# A minibinder's interface with a DUF192 protein

A loop tryptophan, with its broad indole ring, was the most distinctive residue at this site on the target, a DUF192 domain-containing protein from Betaproteobacteria. A 71-residue minibinder lay against the site, pairing its first strand with a target strand and resting its second helix alongside. Every structure and binding effect described here came from computer prediction, not from measurement.

Target sequence: MPPLDGLTVRRAERWRDRLRGLLFSPPPAPGQALLITPCAAVHTAFMRYPIDVVFLDRRGSVRKVARALPPWRIAICVGARHTLELAAGEARRLGLTPGRTLPRRLLHHHPESSQ

Starting binder: NSPEADKVFKQMSPEQRKAYLLVRALAIKHGKTINLRMILGVKAKKGIDEYVLDIRFNPDGTVQAKKTEIK

The predicted pose of the binder on its target:
Amino acid sequence: MPPLDGLTVRRAERWRDRLRGLLFSPPPAPGQALLITPCAAVHTAFMRYPIDVVFLDRRGSVRKVARALPPWRIAICVGARHTLELAAGEARRLGLTPGRTLPRRLLHHHPESSQ
Amino acid sequence: NSPEADKVFKQMSPEQRKAYLLVRALAIKHGKTINLRMILGVKAKKGIDEYVLDIRFNPDGTVQAKKTEIK
Repeated sequence: MPPLDGLTVRRAERWRDRLRGLLFSPPPAPGQALLITPCAAVHTAFMRYPIDVVFLDRRGSVRKVARALPPWRIAICVGARHTLELAAGEARRLGLTPGRTLPRRLLHHHPESSQ
Repeated sequence: NSPEADKVFKQMSPEQRKAYLLVRALAIKHGKTINLRMILGVKAKKGIDEYVLDIRFNPDGTVQAKKTEIK
């Protein structure tokens, strides 16, 4: 399985969408994921692009992946504790498939860095 | 329902209301809390103000919602 060294996880309270010149709601950059906790459902109203949605249980194990979820759609994973939102294609590129468990550091607020 | 939940439901599009009602029904059916995230667009003087809406659906059918402005 590919390593997750290039994956940066940001929590929902820090998520920002910005308008660019030609792009009004740019997709997340490669390797960037938005973590939403608690979360078991995502609706893509008002989004301008598809996203990958990865559902995790409380242990951080992938339970379901909604790949390239289009705008104005819903994805639900009853029992999930967390979701990651990534640019479409990123879940495949990073090997985020059901059964994979993410490192606890990516799900916790206090990494060993001086954060 | 919290007062914010009732308020945001009135601000939802018909498709968002369908998603809201589906998730509420699933939370009741499965006896589990379901947390739904969506973007809420609110009509403003020059377009649409956007908020991240986090909605908690409880097994007893009650709902709490929180809005956070997108910057």

Each candidate was made from the best design so far, called the reference, and was judged against it.

## The tryptophan loop

The first candidate carried Ser13Val, in a binder loop where serine rested against the target's Trp72. The swap was predicted to stabilize the complex and was kept. Valine met the same tryptophan, and its two methyl groups probably suited the ring's nonpolar surface better than a hydroxyl did.

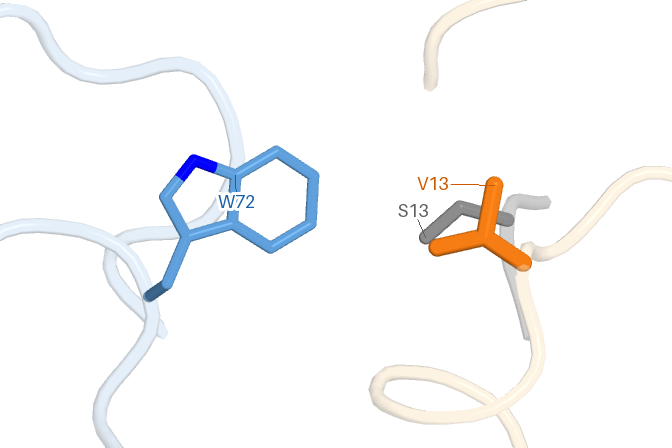
Ser13Val, with the old side chain in gray, the new one in orange and the target's Trp72 in blue. The close-ups each come from a single predicted structure, whose polar contacts are dashed; the discussion ignores those that don't recur across predictions.

Glu15Asn changed a glutamate in the binder's second helix that, in this reference, only grazed the target's His43 and Trp72. Predicted affinity rose, and this candidate became the reference. Asparagine lay against Trp72 and formed a hydrogen bond to His43. Its short, neutral amide may have fitted well there, although seeing a new hydrogen bond does not establish how much it contributes.

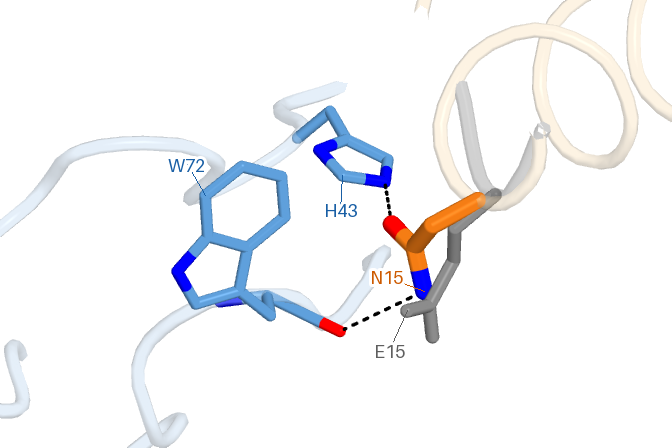
Glu15Asn beside the target's His43 and Trp72.

## The binder's strands and the neighboring helix

Asn15Gln and Arg37Gln came together. The binder's Asn15 had engaged His43 and Trp72, while its Arg37 made backbone hydrogen bonds to the target's Ala41 and His43 and touched the target's Ile36 and similarly charged Arg18. Predicted binding was sharply reduced, and no reliable arrangement of the complex emerged. Any relief of charge repulsion was apparently outweighed, perhaps by the longer amide at position 15 or by lost arginine packing, but the two effects could not be separated.

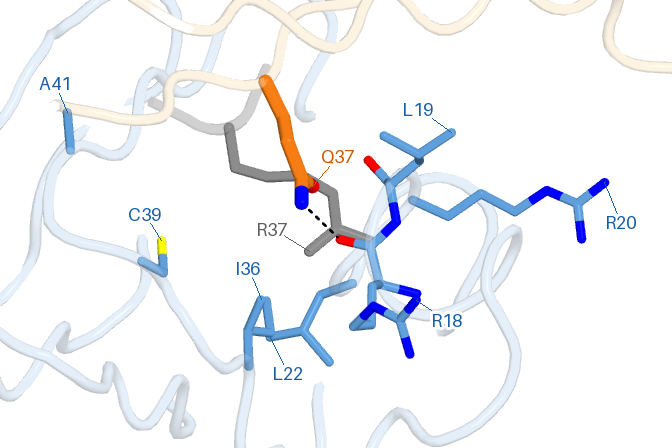
Arg37Gln among target residues including Arg18, Ile36 and Ala41.

In the binder's second strand, Val52Gly removed a side chain that leaned on the target's Arg18. The swap was predicted to destabilize the complex severely, and the binder could no longer be placed with confidence. Valine favors strands, whereas glycine makes a backbone flexible, so the change may have loosened the binder's own sheet as well as removing a contact.

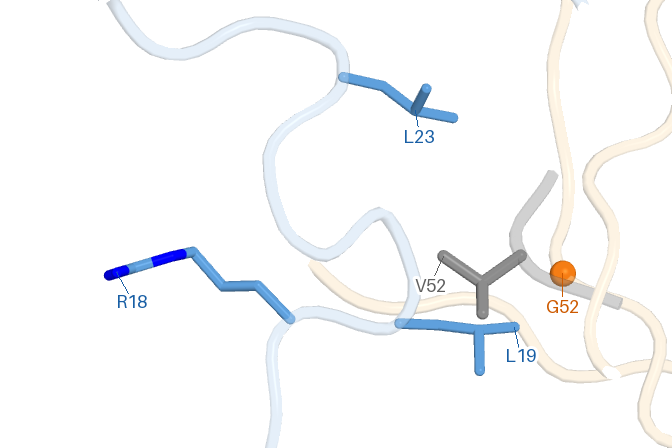
Val52Gly with the target's Arg18, Leu19 and Leu23.

Asn15Asp replaced the binder amide that bonded to His43 and touched Trp72 with a carboxylate of nearly the same shape. Predicted affinity fell, so asparagine stayed. Aspartate made only glancing contact with either target residue. A charge on such a short side chain may have been costly to draw out of water so close to the target's surface.

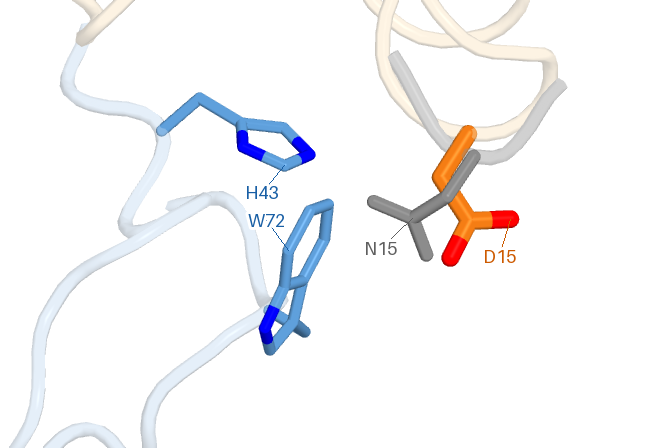
Asn15Asp next to the target's His43 and Trp72.

One residue along the helix, Gln16His altered the binder glutamine that sat against the target's Ala45. This was predicted to impair binding greatly. With no dependable model of the complex, new contacts could not be assigned, but a rigid ring plausibly fitted poorly where a slender, flexible side chain had been.

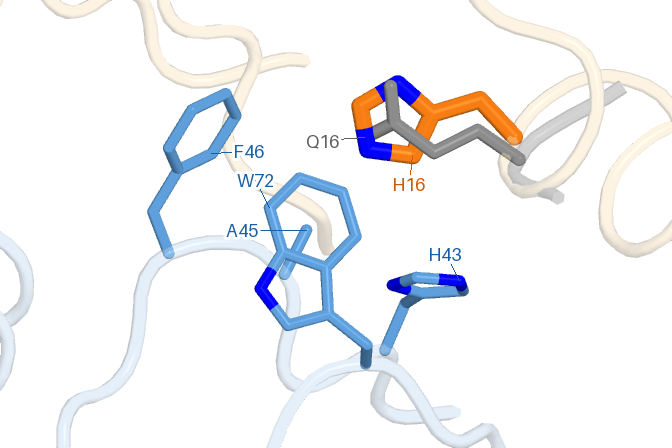
Gln16His with the target's His43, Ala45, Phe46 and Trp72.

Glu50Asp and Glu69Arg changed the binder's second and third strands, where Glu50 had brushed the target's Phe46 and Glu69 its Trp15. Predicted binding was reduced, and the pair was dropped. Asp50 settled against the target's Leu23, Arg69 found no lasting partner, and the binder's Ile39 gained contact with the target's Leu22. A carboxylate beside leucine could have been unfavorable, but so could the charge reversal at position 69.

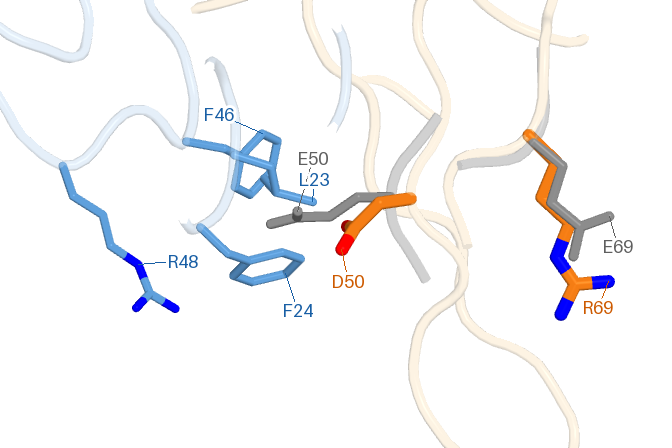
Glu50Asp and Glu69Arg, shown with the target's Leu23, Phe24, Phe46 and Arg48.

Gln16Ile put a branched hydrocarbon in place of the binder glutamine beside the target's Ala45. Predicted affinity fell steeply. Isoleucine touched both Ala45 and Trp72, but contacts changed elsewhere: the binder's Ala19 traded the target's His43 for Ile74, its Ile39 traded the target's Phe46 for Leu22, and its Ile34 picked up the target's Ala40. Taken with the histidine result, this suggested that bulk near the backbone at position 16 disturbed the wider fit.

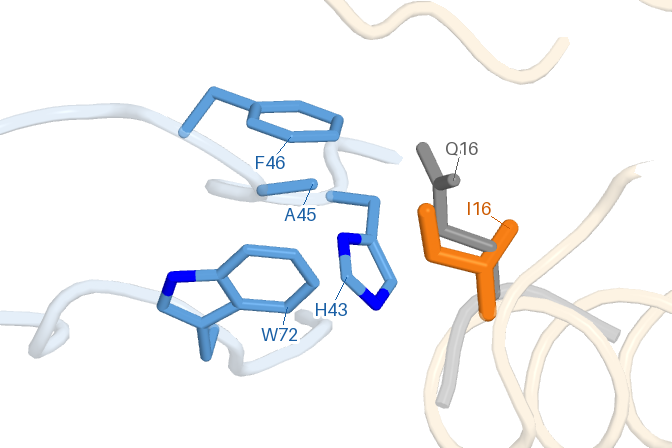
Gln16Ile with the target's His43, Ala45, Phe46 and Trp72.

## The sheet and the target's nonpolar loops

The next candidate combined Asn35Tyr with Glu69Asp. The binder's Asn35 lay on the target's Pro38 and made backbone hydrogen bonds to Ala40 and Ala41, while its Glu69 just reached the target's Trp15. Predicted binding was essentially unchanged, and the reference stood. Tyrosine preserved the contacts at position 35, and Asp69 had no consistent contact with the target. Strand pairing uses main-chain atoms, which probably explained the tolerance for so different a side chain.

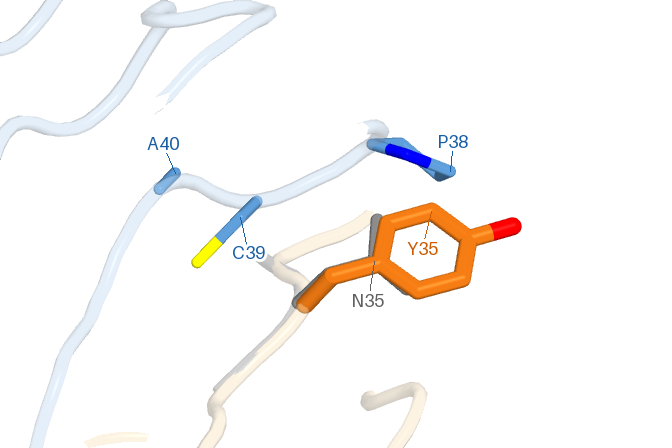
Asn35Tyr beside the target's Pro38, Cys39 and Ala40.

Glu50Phe and Lys71Asn replaced two charged binder residues that had only skimmed the target, at Phe46 and Trp15 respectively. Together they were predicted to improve binding, and both entered the reference. Phe50 nestled against the target's Leu23, Phe24 and Phe46, whereas Asn71 made faint contact with its Arg20. Covering that nonpolar patch with an aromatic ring was a plausible source of the gain, though neither swap was tested alone.

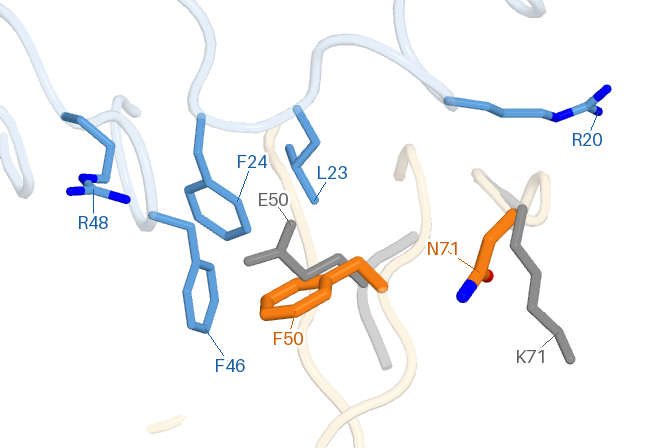
Glu50Phe and Lys71Asn with the target's Arg20, Leu23, Phe24, Phe46 and Arg48.

Ile39Gln changed a residue of the binder's first strand that touched Leu23 and Phe46 in the same target patch. Predicted affinity held about level, and isoleucine was retained. Glutamine kept both contacts, although the binder's Val23 lost touch with the target's Ile76. The methylene groups of glutamine may have supplied enough nonpolar surface to stand in for isoleucine.

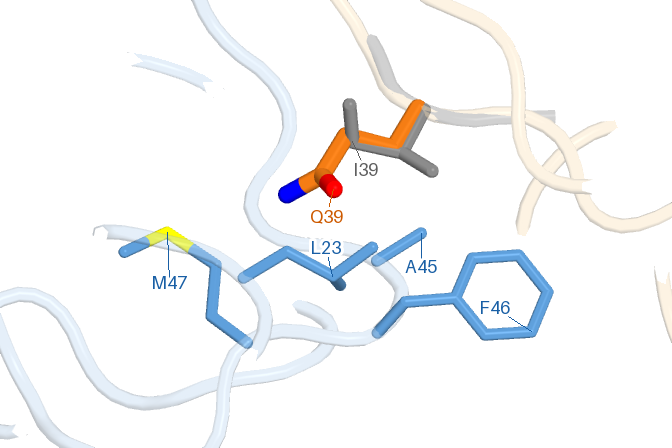
Ile39Gln near the target's Leu23, Ala45, Phe46 and Met47.

## The helix face and the paired strand

Val23Trp enlarged a residue of the binder's second helix that rested on the target's Ile76. The swap was predicted to destabilize the complex greatly and yielded no trustworthy bound structure. Most likely the space between the helix and the target's strand could hold a valine but not an indole.

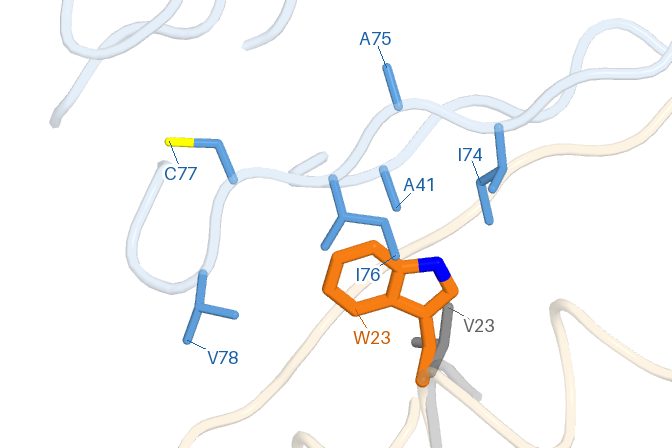
Val23Trp laid onto the reference's pose, with target residues including Ala41, Ile74, Ile76 and Val78.

Ala19Ser and Leu36Met altered helix and strand at once. The binder's Ala19 had lain against the target's His43, and its Leu36 against Ala41 and Val42. Predicted affinity dropped a long way, leaving the binder's position uncertain. A hydroxyl in a tight space or a longer, more flexible chain on the strand could each have spoiled the packing, and this candidate could not distinguish them.

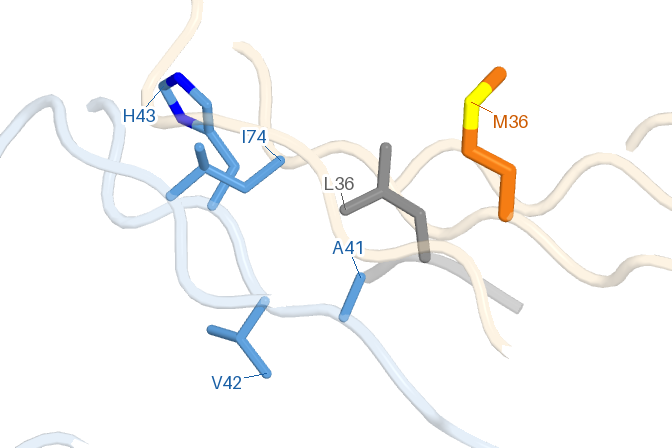
Leu36Met laid onto the reference's pose, with the target's Ala41, Val42, His43 and Ile74.

Asn15Glu restored the binder's starting residue. In this reference, asparagine lay against the target's Trp72 and formed hydrogen bonds to that residue's backbone and to His43. Predicted binding was about the same, so the reference kept Asn15. Glutamate remained against Trp72 without either bond, and the binder's Val23 lost contact with the target's Ile76.

Those hydrogen bonds therefore seemed dispensable. Packing against Trp72 may have mattered more, since glutamate had made little contact there when asparagine outperformed it, as had aspartate. The contacts did not reveal why glutamate sat differently in this background.

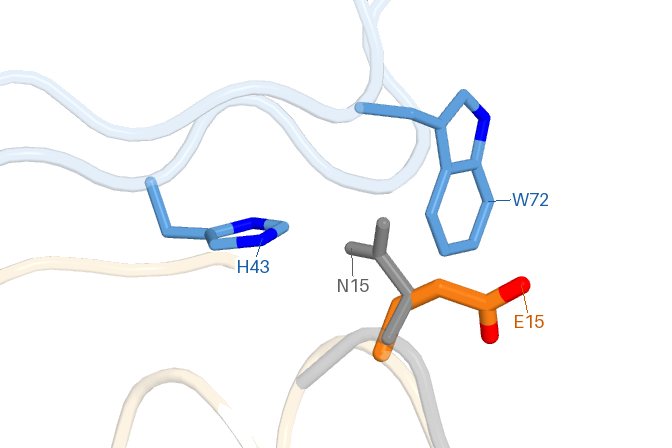
Asn15Glu beside the target's His43 and Trp72.

Lys32Trp was paired with Leu36Ile. The binder's loop lysine had touched the target's Val78, and its strand leucine the target's Ala41 and Val42. The combination was predicted to impair binding severely. Trp32 still met Val78, but the binder shifted, and its new isoleucine touched Ala41 and Ile74 while leaving Val42. The binder's Asn15 lost its bond to the Trp72 backbone, and its Val23 and Leu26 both came away from the target's Ile76. Either the bulky indole or branching nearer the backbone at position 36 might have displaced the helix.

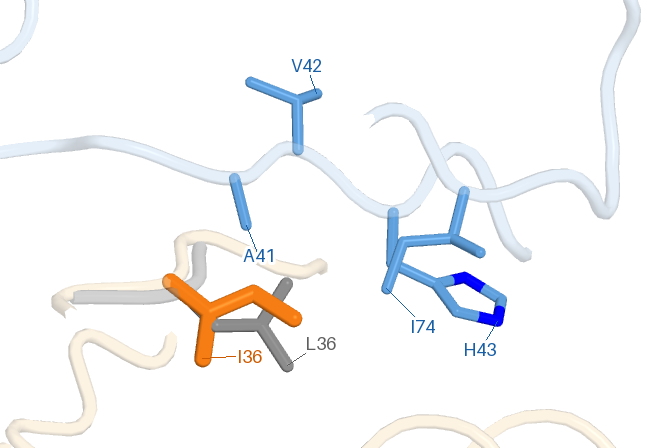
Leu36Ile with the target's Ala41, Val42, His43 and Ile74.

Ala19Gly removed the binder methyl group that lay against the target's His43. Predicted binding was greatly reduced, and no convincing placement of the binder remained. Glycine could have both left a gap and weakened the helix, which would explain a large effect from so small a change.

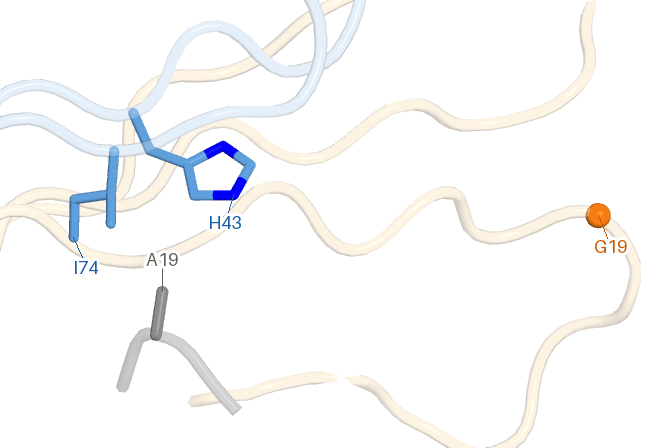
Ala19Gly laid onto the reference's pose, with the target's His43 and Ile74.

Gln16Arg and Leu22Phe enlarged two residues of the binder's helix, which had contacted the target's Ala45 and Ile76 respectively. Predicted affinity fell sharply, and the modelled complex was too uncertain to interpret. Crowding was a reasonable guess, consistent with the other swaps at position 16, but the phenylalanine could equally have been responsible.

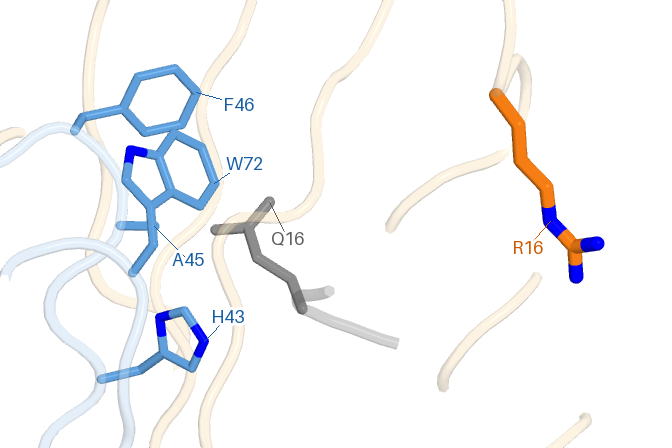
Gln16Arg laid onto the reference's pose, with the target's His43, Ala45, Phe46 and Trp72.

## The whole interface

The best design carried Ser13Val, Glu15Asn, Glu50Phe and Lys71Asn. Its predicted binding was greatly improved over the start, and its interface was modelled with confidence.

Final binder: NSPEADKVFKQMVPNQRKAYLLVRALAIKHGKTINLRMILGVKAKKGIDFYVLDIRFNPDGTVQAKKTEIN

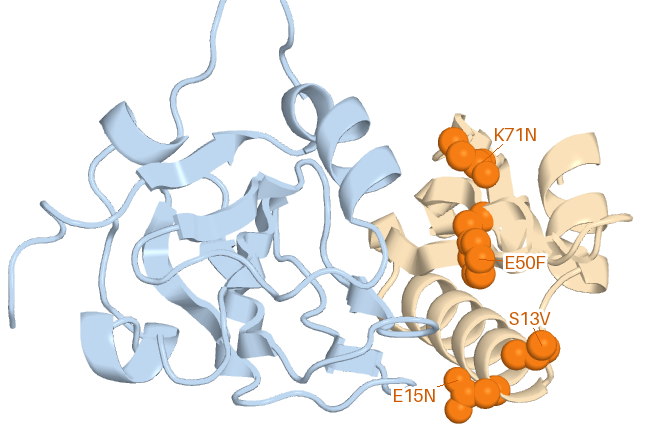
The final complex, with the target in pale blue, the binder in pale orange and side chains that differ from the start as orange spheres.

The predictions favored a binder whose residues 35 and 37 paired through their backbone with the target's Ala40, Ala41 and His43, with leucine between them at position 36. Beside that strand they favored a closely fitted helix: slender Gln16 against the target's Ala45, small Ala19 against His43, and aliphatic Leu22, Val23 and Leu26 against Ile76.

At the target's Trp72, valine was preferred to serine at binder position 13, and asparagine to aspartate at 15, where glutamate did about as well as asparagine in the final background. The target's Leu23, Phe24 and Phe46 appeared to welcome an aromatic ring at binder position 50, tested only alongside Asn71. Binder positions 35 and 39 seemed more forgiving, accepting tyrosine and glutamine respectively.

The predictions disfavored glycine at binder positions 19 and 52, histidine or isoleucine at 16, and tryptophan at 23. Replacing the binder's Leu36 or Arg37 also looked risky, though only paired swaps tested them. Overall, they favored covering the target's nonpolar loops while preserving the size and shape of the side chains that seated the helix and strand.